# Side-chain requirements of a nanobody interface with a LytR/AlgR family regulator

A binder to this site on a Bacteroidota LytR/AlgR family response regulator transcription factor had to accommodate two kinds of chemistry. The target's strands presented nonpolar side chains such as Phe35, Phe77 and Ile91, while charged residues, including Glu37, Arg75 and Arg103, lay among and around them.

Target sequence: MFDQKQKEFNSVQTEYIFIKTAKKTKKIMIRDILFIESMENYIVIYTSQSKETVYCTLKVIAENLPTRSFFQSHRSFIVNADHIQAIEGNIIEIGSHKIPVSRSFKDHIYNTYIEGHFIARNRKAGD

Starting nanobody (VHH) sequence: QVQLQESGGGLVQAGGSLRLSCAASGSISSNYAMGWYRQAPGKEREFVAAIDYDGNTFYADSVKGRFTISRDNAKNTVYLQMNSLKPEDTAVYYCAVQRLTNFTPLYWGQGTQVTVSS

The predicted pose of the binder on its target:
């Protein structure tokens, strides 16, 4: 019980991360992260304010993000569902950006994201 | 530097088909997509279709269901099969290498004319 509380408390404490950029250590608020793009040797974290290059892998950064809101949409992208504006075909609109959804993730994202957000779809008579 | 060479354009009657090819003569990062844009007279260049390294495809709504993009990684070549062509498809078609983020083009081919007569 206590270990579970400590683990849950530590999960809540990850409201921000520190990343090492070229010459400084920078704080990034997790709520500000829109999506993350993987390149060959680094990742790019896109926030509402900036984009930051970090020399780590998509797997490493994913282990430091809340799993309830961050999903992999493509082998090169992790997205924050909290910031998704629209999904049209295989393209996610997020902030001012357009990023891909691969075929292997499409059905999961639609089933998890779209159906769960139709308010009163099965409760229309009870409004 | 990547060089892109389009081929397969031409004149075709409405309802007809054409197949465009684009061969790349350089190394293309697996983080990029290859695709097609088109520009009709007096209009801005617009996205048509793209295919990433893994074979995921992306289409503009105006061509979905009529056009099919494919790639041959061994030949470093992408193809655009255009079916059920309409006069509105008349344009210069450009091959492009592009980022996946915002589908931002990085390199362009010289273009190939497609003309669809009614």
């Amino acid at each position: 019980m206590f270990d579970q509380k400590q683990k849950e408390f530590n999960s809540v404490q990850t409201e921000y991360i520190f990343i090492k950029t070229a010459k400084k250590t920078k704080k990034i608020m997790i709520r500000d992260i829109l999506f993350i793009e993987s390149m060959e040797n680094y990742i790019v974290i896109y926030t509402s304010q900036s984009k930051e290059t970090v020399y780590c892998t998509l797997k490493v950064i994913a282990e430091n993000l809340p799993t309830r809101s961050f999903f992999q949409s493509h082998r090169s992208f992790i997205v924050n569902a909290d910031h998704i504006q629209a999904i049209e075909g295989n393209i996610i609109e997020i902030g001012s950006h357009k990023i891909p959804v691969s075929r292997s993730f499409k059905d999961h994202i639609y089933n998890t994201y779209i159906e769960g957000h139709f308010i009163a779809r099965n409760r229309k008579a009870g409004d | 530097q990547v060089q892109l060479q389009e081929s397969g354009g031409g004149l075709v009657q409405a309802g007809g088909s054409l197949r465009l090819s684009c061969a790349a003569s350089g190394s293309i990062s697996s983080n990029y997509a290859m695709g097609w844009y088109r520009q009709a007279p007096g209009k801005e260049r617009e996205f048509v279709a793209a295919i990433d390294y893994d074979g995921n495809t992306f289409y503009a709504d105006s061509v979905k269901g009529r056009f099919t993009i494919s790639r041959d990684n061994a030949k470093n070549t992408v193809y655009l099969q255009m079916n059920s062509l309409k006069p509105e498809d008349t344009a210069v078609y450009y091959c492009a290498v592009q980022r996946l983020t915002n589908f931002t083009p990085l390199y362009w081919g010289q273009g190939t004319q497609v003309t669809v007569s009614s």

Each variant was built on the incumbent, the best design so far, and compared with it. All structures, gains and losses described here were computed, not measured. Numbering is sequential along each chain rather than by an antibody scheme, and substitutions always refer to the binder.

## CDR3 and the target's strands

The CDR3 pair T101V/N102S was computed to be favorable and became the incumbent. Binder Thr101 had packed against target Phe35 and Phe77 and hydrogen-bonded to Glu37; valine gave up the bond but packed against all of them. At binder position 102, serine lost asparagine's contacts with target His97 but kept the bonds to the Lys98 backbone. A nonpolar residue plausibly suited the aromatic surface, although this comparison did not separate the substitutions.

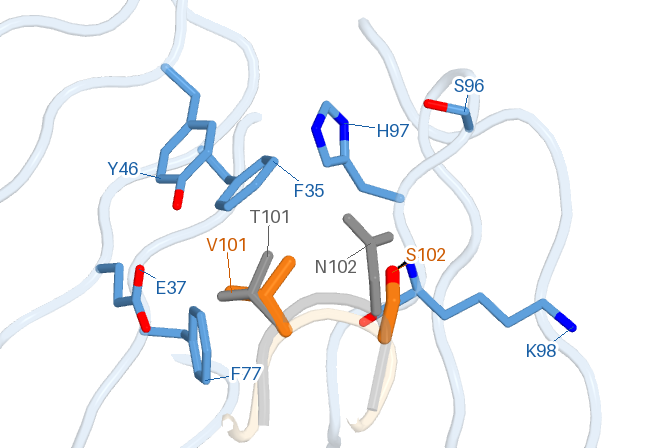
T101V/N102S beside target Phe35, Glu37, Phe77, His97 and Lys98, with old side chains gray, new ones orange and target residues blue. The close-ups each come from a single predicted structure, whose polar contacts are dashed; the text goes by what most predictions agree on, which may be fewer bonds.

## CDR2 and the neighboring CDR3 contacts

F58Y/S102G ranked far lower. In CDR2, Phe58 had rested on target Asn90, Ile91 and Pro100, while binder Ser102 had bonded to the Lys98 backbone. The variant could not be placed reliably on the target, so a poorly accommodated hydroxyl and a more flexible CDR3 remained only possible explanations.

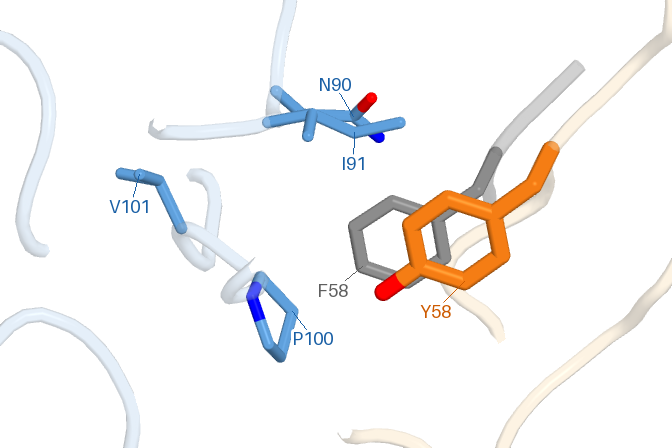
F58Y with target Asn90, Ile91, Pro100 and Val101.

Predicted binding was greatly reduced by G55S/N56Y in CDR2. The backbone of binder Gly55 had hydrogen-bonded to target Arg103, and binder Asn56 to that arginine's backbone. No dependable complex emerged; this stretch may have needed glycine's conformational freedom or lacked room for a ring.

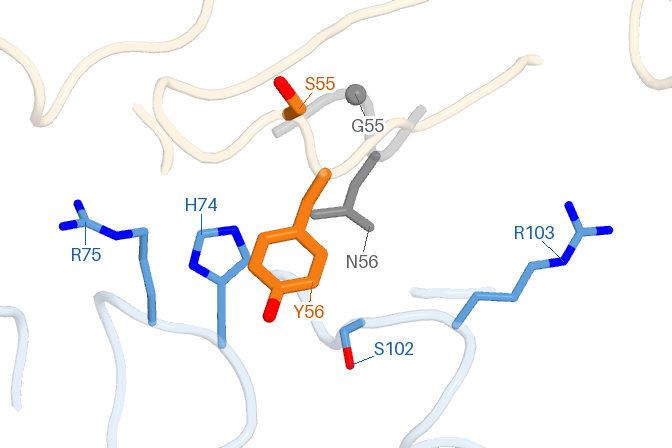
G55S/N56Y near target His74, Arg75, Ser102 and Arg103.

With D52E/N56L, also in CDR2, the modelled interface deteriorated sharply. Binder Glu52 preserved aspartate's hydrogen bond to target His74 and added packing. Leu56, however, only grazed target Ser102 and its neighbors, and its side chain could not bond to the Arg103 backbone. That loss was a plausible cause, though the longer acid may have contributed.

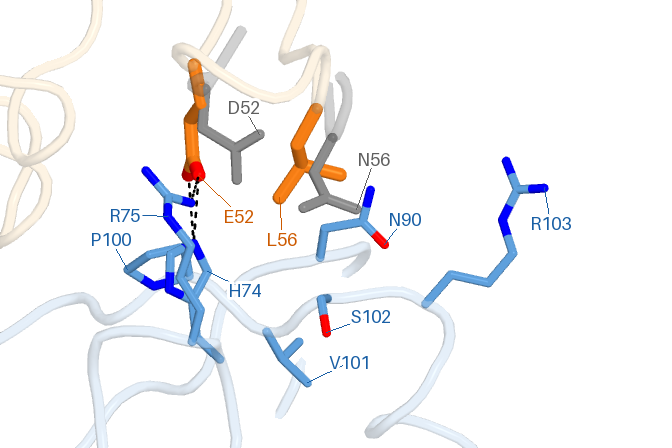
D52E/N56L among target His74, Asn90, Val101, Ser102 and Arg103.

T57R/S102K was far inferior by the score. Binder Thr57 in CDR2 had used its backbone to bond to target Asn90, and binder Ser102 had lain against Lys98. The binding mode became uncertain. Long cationic side chains may have been hard to fit, particularly beside a target lysine.

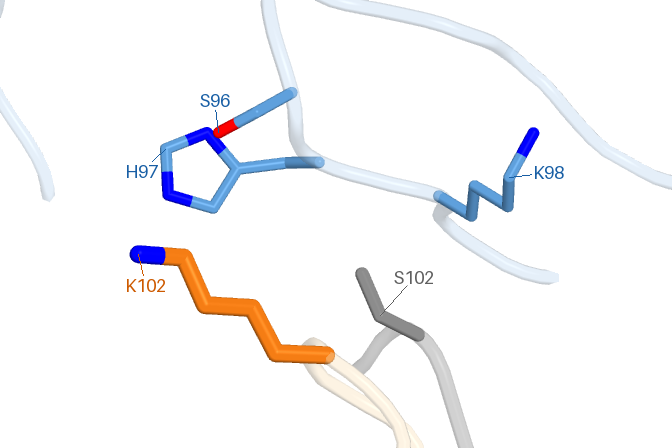
S102K alongside target Ser96, His97 and Lys98.

T57Q/F58L/L100F, spanning CDR2 and CDR3, also ranked much lower. It altered the binder residues that met target Asn90, the Ile91/Pro100 patch and Phe77, respectively. Positions 58 and 100 stayed hydrophobic, so shape may have mattered, but without a credible structure no single substitution could be blamed.

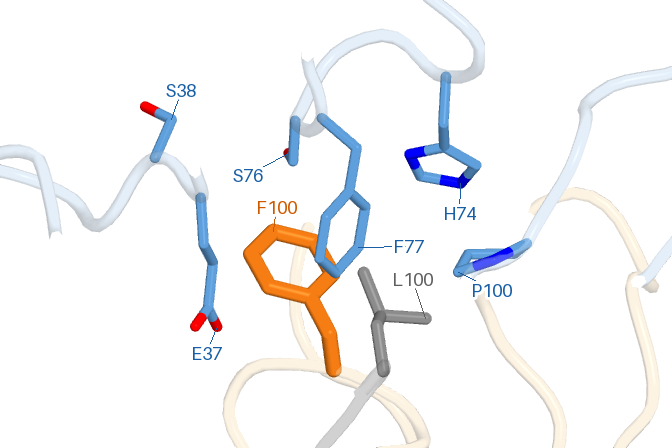
L100F surrounded by target Glu37, His74, Ser76, Phe77 and Pro100.

N56D alone improved predicted binding and was carried forward. Like asparagine, binder Asp56 packed on target Ser102 and bonded to the Arg103 backbone, and it now packed against Arg103 as well. A negative charge of nearly unchanged shape probably suited the arginine's surroundings, although no salt bridge was modelled.

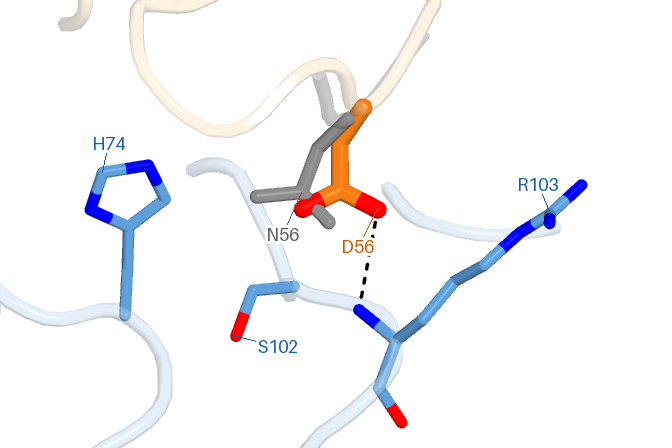
N56D with target His74, Ser102 and Arg103.

The CDR2 combination Y53R/D56E/F58P was computed to be strongly unfavorable. Binder Glu56 formed a salt bridge with target Arg103, and Arg53, like the tyrosine before it, scarcely reached Arg75. Pro58 lost phenylalanine's packing on target Asn90, Ile91 and Pro100, and the neighboring backbone bond from binder Thr57 to Asn90 disappeared. These losses seemingly outweighed any benefit from the ion pair.

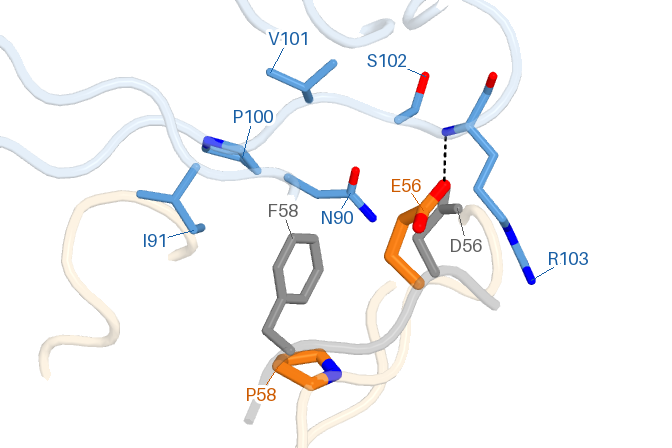
D56E/F58P against target Asn90, Ile91, Pro100, Ser102 and Arg103.

## Contacts across the three loops

S30R/L100I/F103L was much inferior by the score. Ser30 in CDR1 had hydrogen-bonded to target Arg75, while Leu100 and Phe103 in CDR3 had packed on target Phe77 and Ile91. No trustworthy arrangement was obtained. Repulsion between arginines or reshaped hydrophobic contacts could have been responsible.

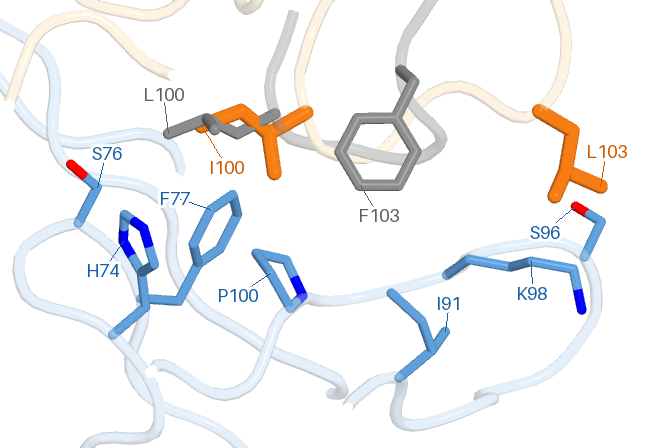
L100I/F103L near target Phe77, Ile91, Lys98 and Pro100.

Predicted binding fell steeply with Y53D/S102Q. Binder Tyr53 had made only marginal contact with target Arg75, whereas binder Ser102 had bonded to the Lys98 backbone. Glutamine could in principle keep a bond between backbones, so the old contacts did not explain why the complex became indeterminate.

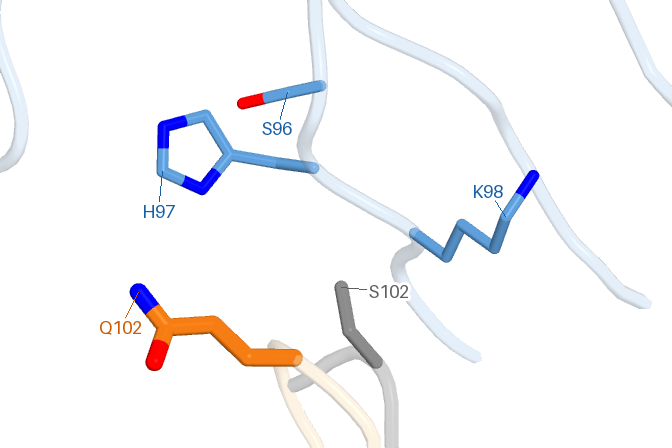
S102Q next to target Ser96, His97 and Lys98.

The modelled interface deteriorated markedly with Y32F/D54L. In CDR1, phenylalanine retained little of Tyr32's packing on target Met39. In CDR2, leucine packed on target Arg75 but forfeited Asp54's salt bridge. A new bond from binder Ser29 to target Glu40 did not compensate, suggesting that the charge, the tyrosine or both were valuable.

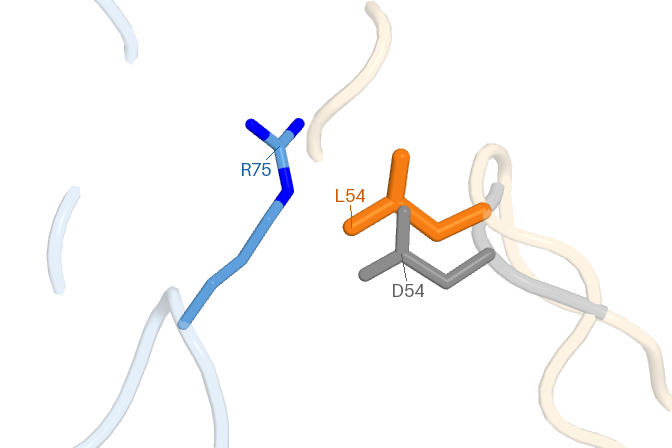
D54L beside target Arg75.

D56N/V101T, which restored two starting residues, ranked far below the incumbent. Binder Asp56 had engaged target Ser102 and Arg103, and binder Val101 had packed around Phe35 and Phe77. The variant had no reliable placement, yet it differed only at position 101 from the first improved design, which did have one. This suggested that valine mattered, at least with serine at binder position 102.

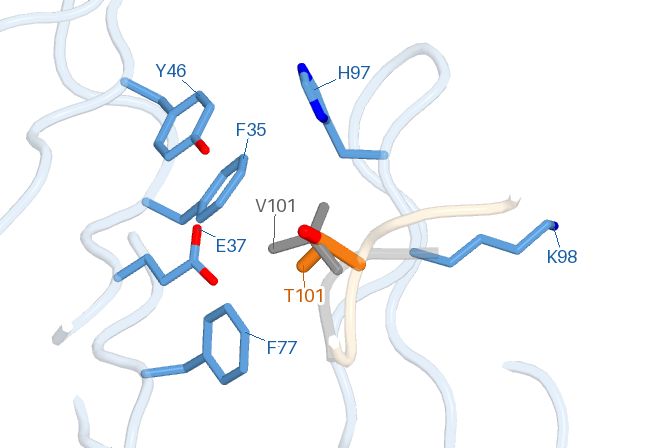
V101T among target Phe35, Glu37, Tyr46, Phe77 and His97.

Y53I/F103Y was computed to be highly unfavorable. Binder Tyr53 had lain at the fringe of target Arg75, and binder Phe103 against Ile91. A hydroxyl might have been unwelcome at that nonpolar contact, or isoleucine might have disturbed CDR2; the prediction was too uncertain to distinguish them.

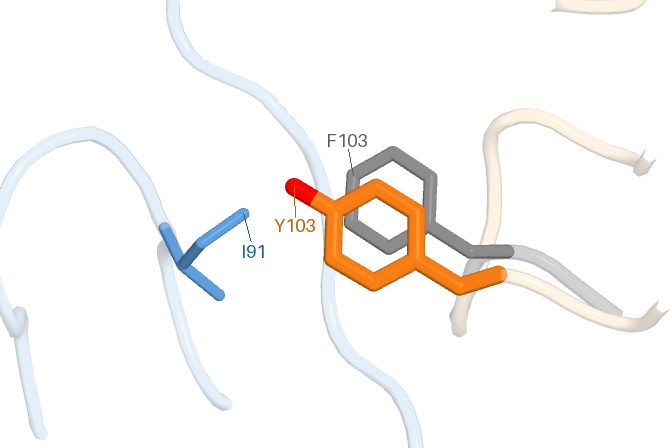
F103Y with target Ile91.

R99V/L100W in CDR3 greatly reduced predicted binding. Binder Arg99 had formed a salt bridge with target Glu37 and a hydrogen bond with Tyr46, neither of which a valine side chain could supply. Tryptophan also added bulk where Leu100 had met target Phe77. Either change could explain the absence of a well-defined complex.

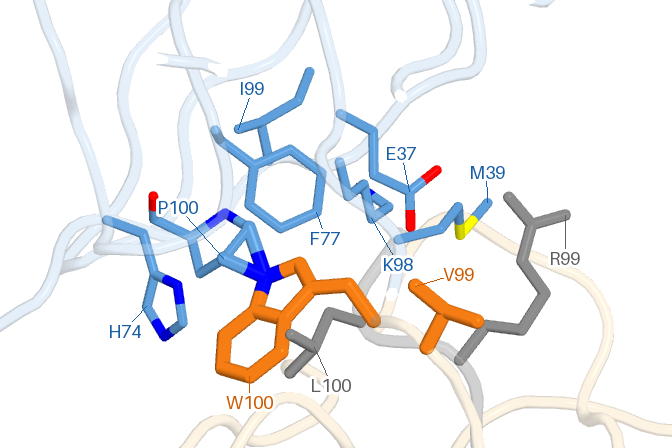
R99V/L100W near target Glu37, Met39, His74, Phe77 and Pro100.

## CDR1 and the surface around Met39 and Phe77

S30M/N31Y/Q98L ranked higher and became the incumbent. In CDR1, Met30 gave up serine's hydrogen bonds to target Arg75. Tyr31 exchanged asparagine's bonds to target Ser76 and the Ser38 backbone for packing across Ser38, Met39 and Glu40. Binder position 98 in CDR3 made no persistent target contact before or after. The broader aromatic contact was an attractive explanation, but it was not tested separately.

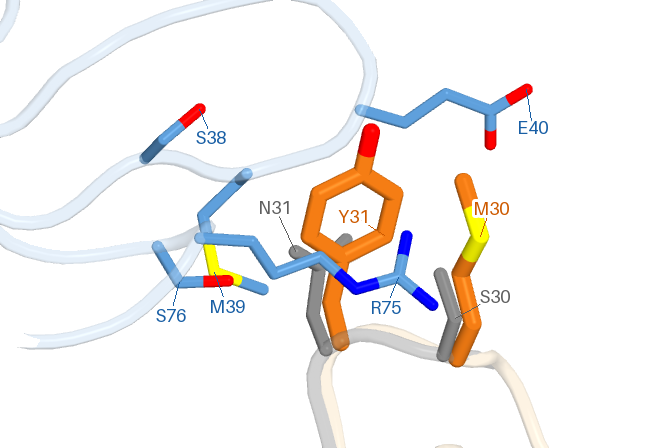
S30M/N31Y with target Ser38, Met39, Glu40, Arg75 and Ser76.

The single CDR3 substitution V101F was far inferior by the score. Valine had fitted against target Phe35, Glu37 and Phe77, whereas phenylalanine yielded no convincing complex. Together with the threonine result, this implied a space suited to a small nonpolar side chain.

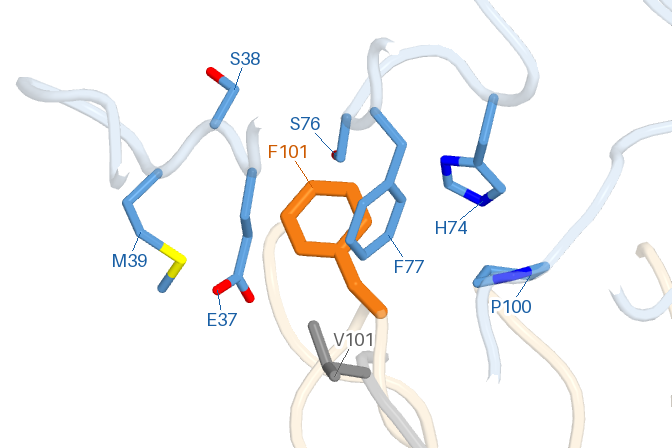
V101F, laid onto the earlier design's pose, near target Glu37, Met39, His74 and Phe77.

Y31R/Y53Q ranked lower. Binder Arg31 packed on target Met39 and bonded to its backbone, but lost tyrosine's packing on Ser38 and Glu40 and brought positive charge close to Arg75. Gln53 lost even the faint contact of Tyr53 with Arg75. Reduced packing and charge repulsion were plausible causes, though the substitutions were not separated.

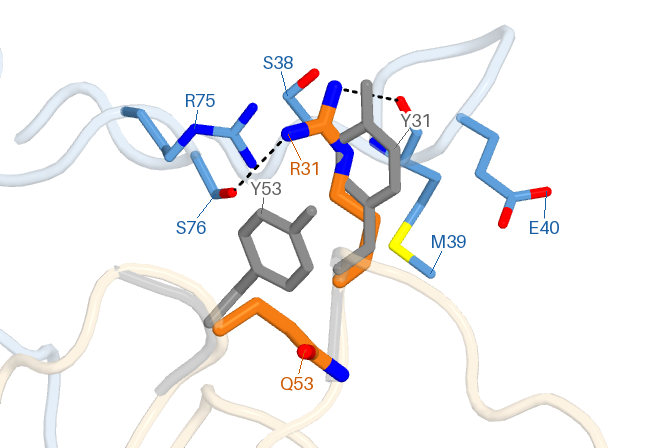
Y31R/Y53Q beside target Ser38, Met39, Glu40, Arg75 and Ser76.

## The resulting interface

The best design overall carried S30M/N31Y/N56D/Q98L/T101V/N102S. It ranked far above the starting nanobody, and its interface was predicted with confidence.

Final sequence: QVQLQESGGGLVQAGGSLRLSCAASGSISMYYAMGWYRQAPGKEREFVAAIDYDGDTFYADSVKGRFTISRDNAKNTVYLQMNSLKPEDTAVYYCAVLRLVSFTPLYWGQGTQVTVSS

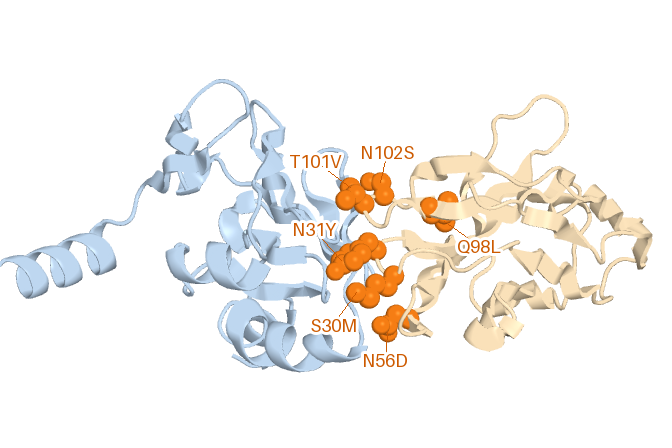
The whole final complex, with the target pale blue, the binder pale orange and side chains that differ from the start as orange spheres.

## What the target favored

The predictions favored closely fitting hydrophobic groups on the target's strands. The clearest case was a small nonpolar residue at binder position 101, valine, against target Phe35 and Phe77. The best design also kept Leu100 on target Phe77, Phe103 on Ile91, and Phe58 on Asn90, Ile91 and Pro100. Its CDR1 tyrosines at 31 and 32 covered target Met39.

Around this packing, the predictions favored complementary polar groups: binder Asp56 at target Arg103, Asp54 at Arg75, Asp52 at His74, and Arg99 at Glu37 and Tyr46. Binder Thr57 and Ser102 maintained backbone-mediated bonds with target Asn90 and Lys98.

The changes to avoid, by the same predictions, were a large ring at binder position 101, bulky uncharged residues at 56, replacement of Phe58, removal of the salt bridges, and positive charge near target Arg75. Only N56D and V101F were compared singly with the incumbent, so most other preferences remained inferences from combined substitutions.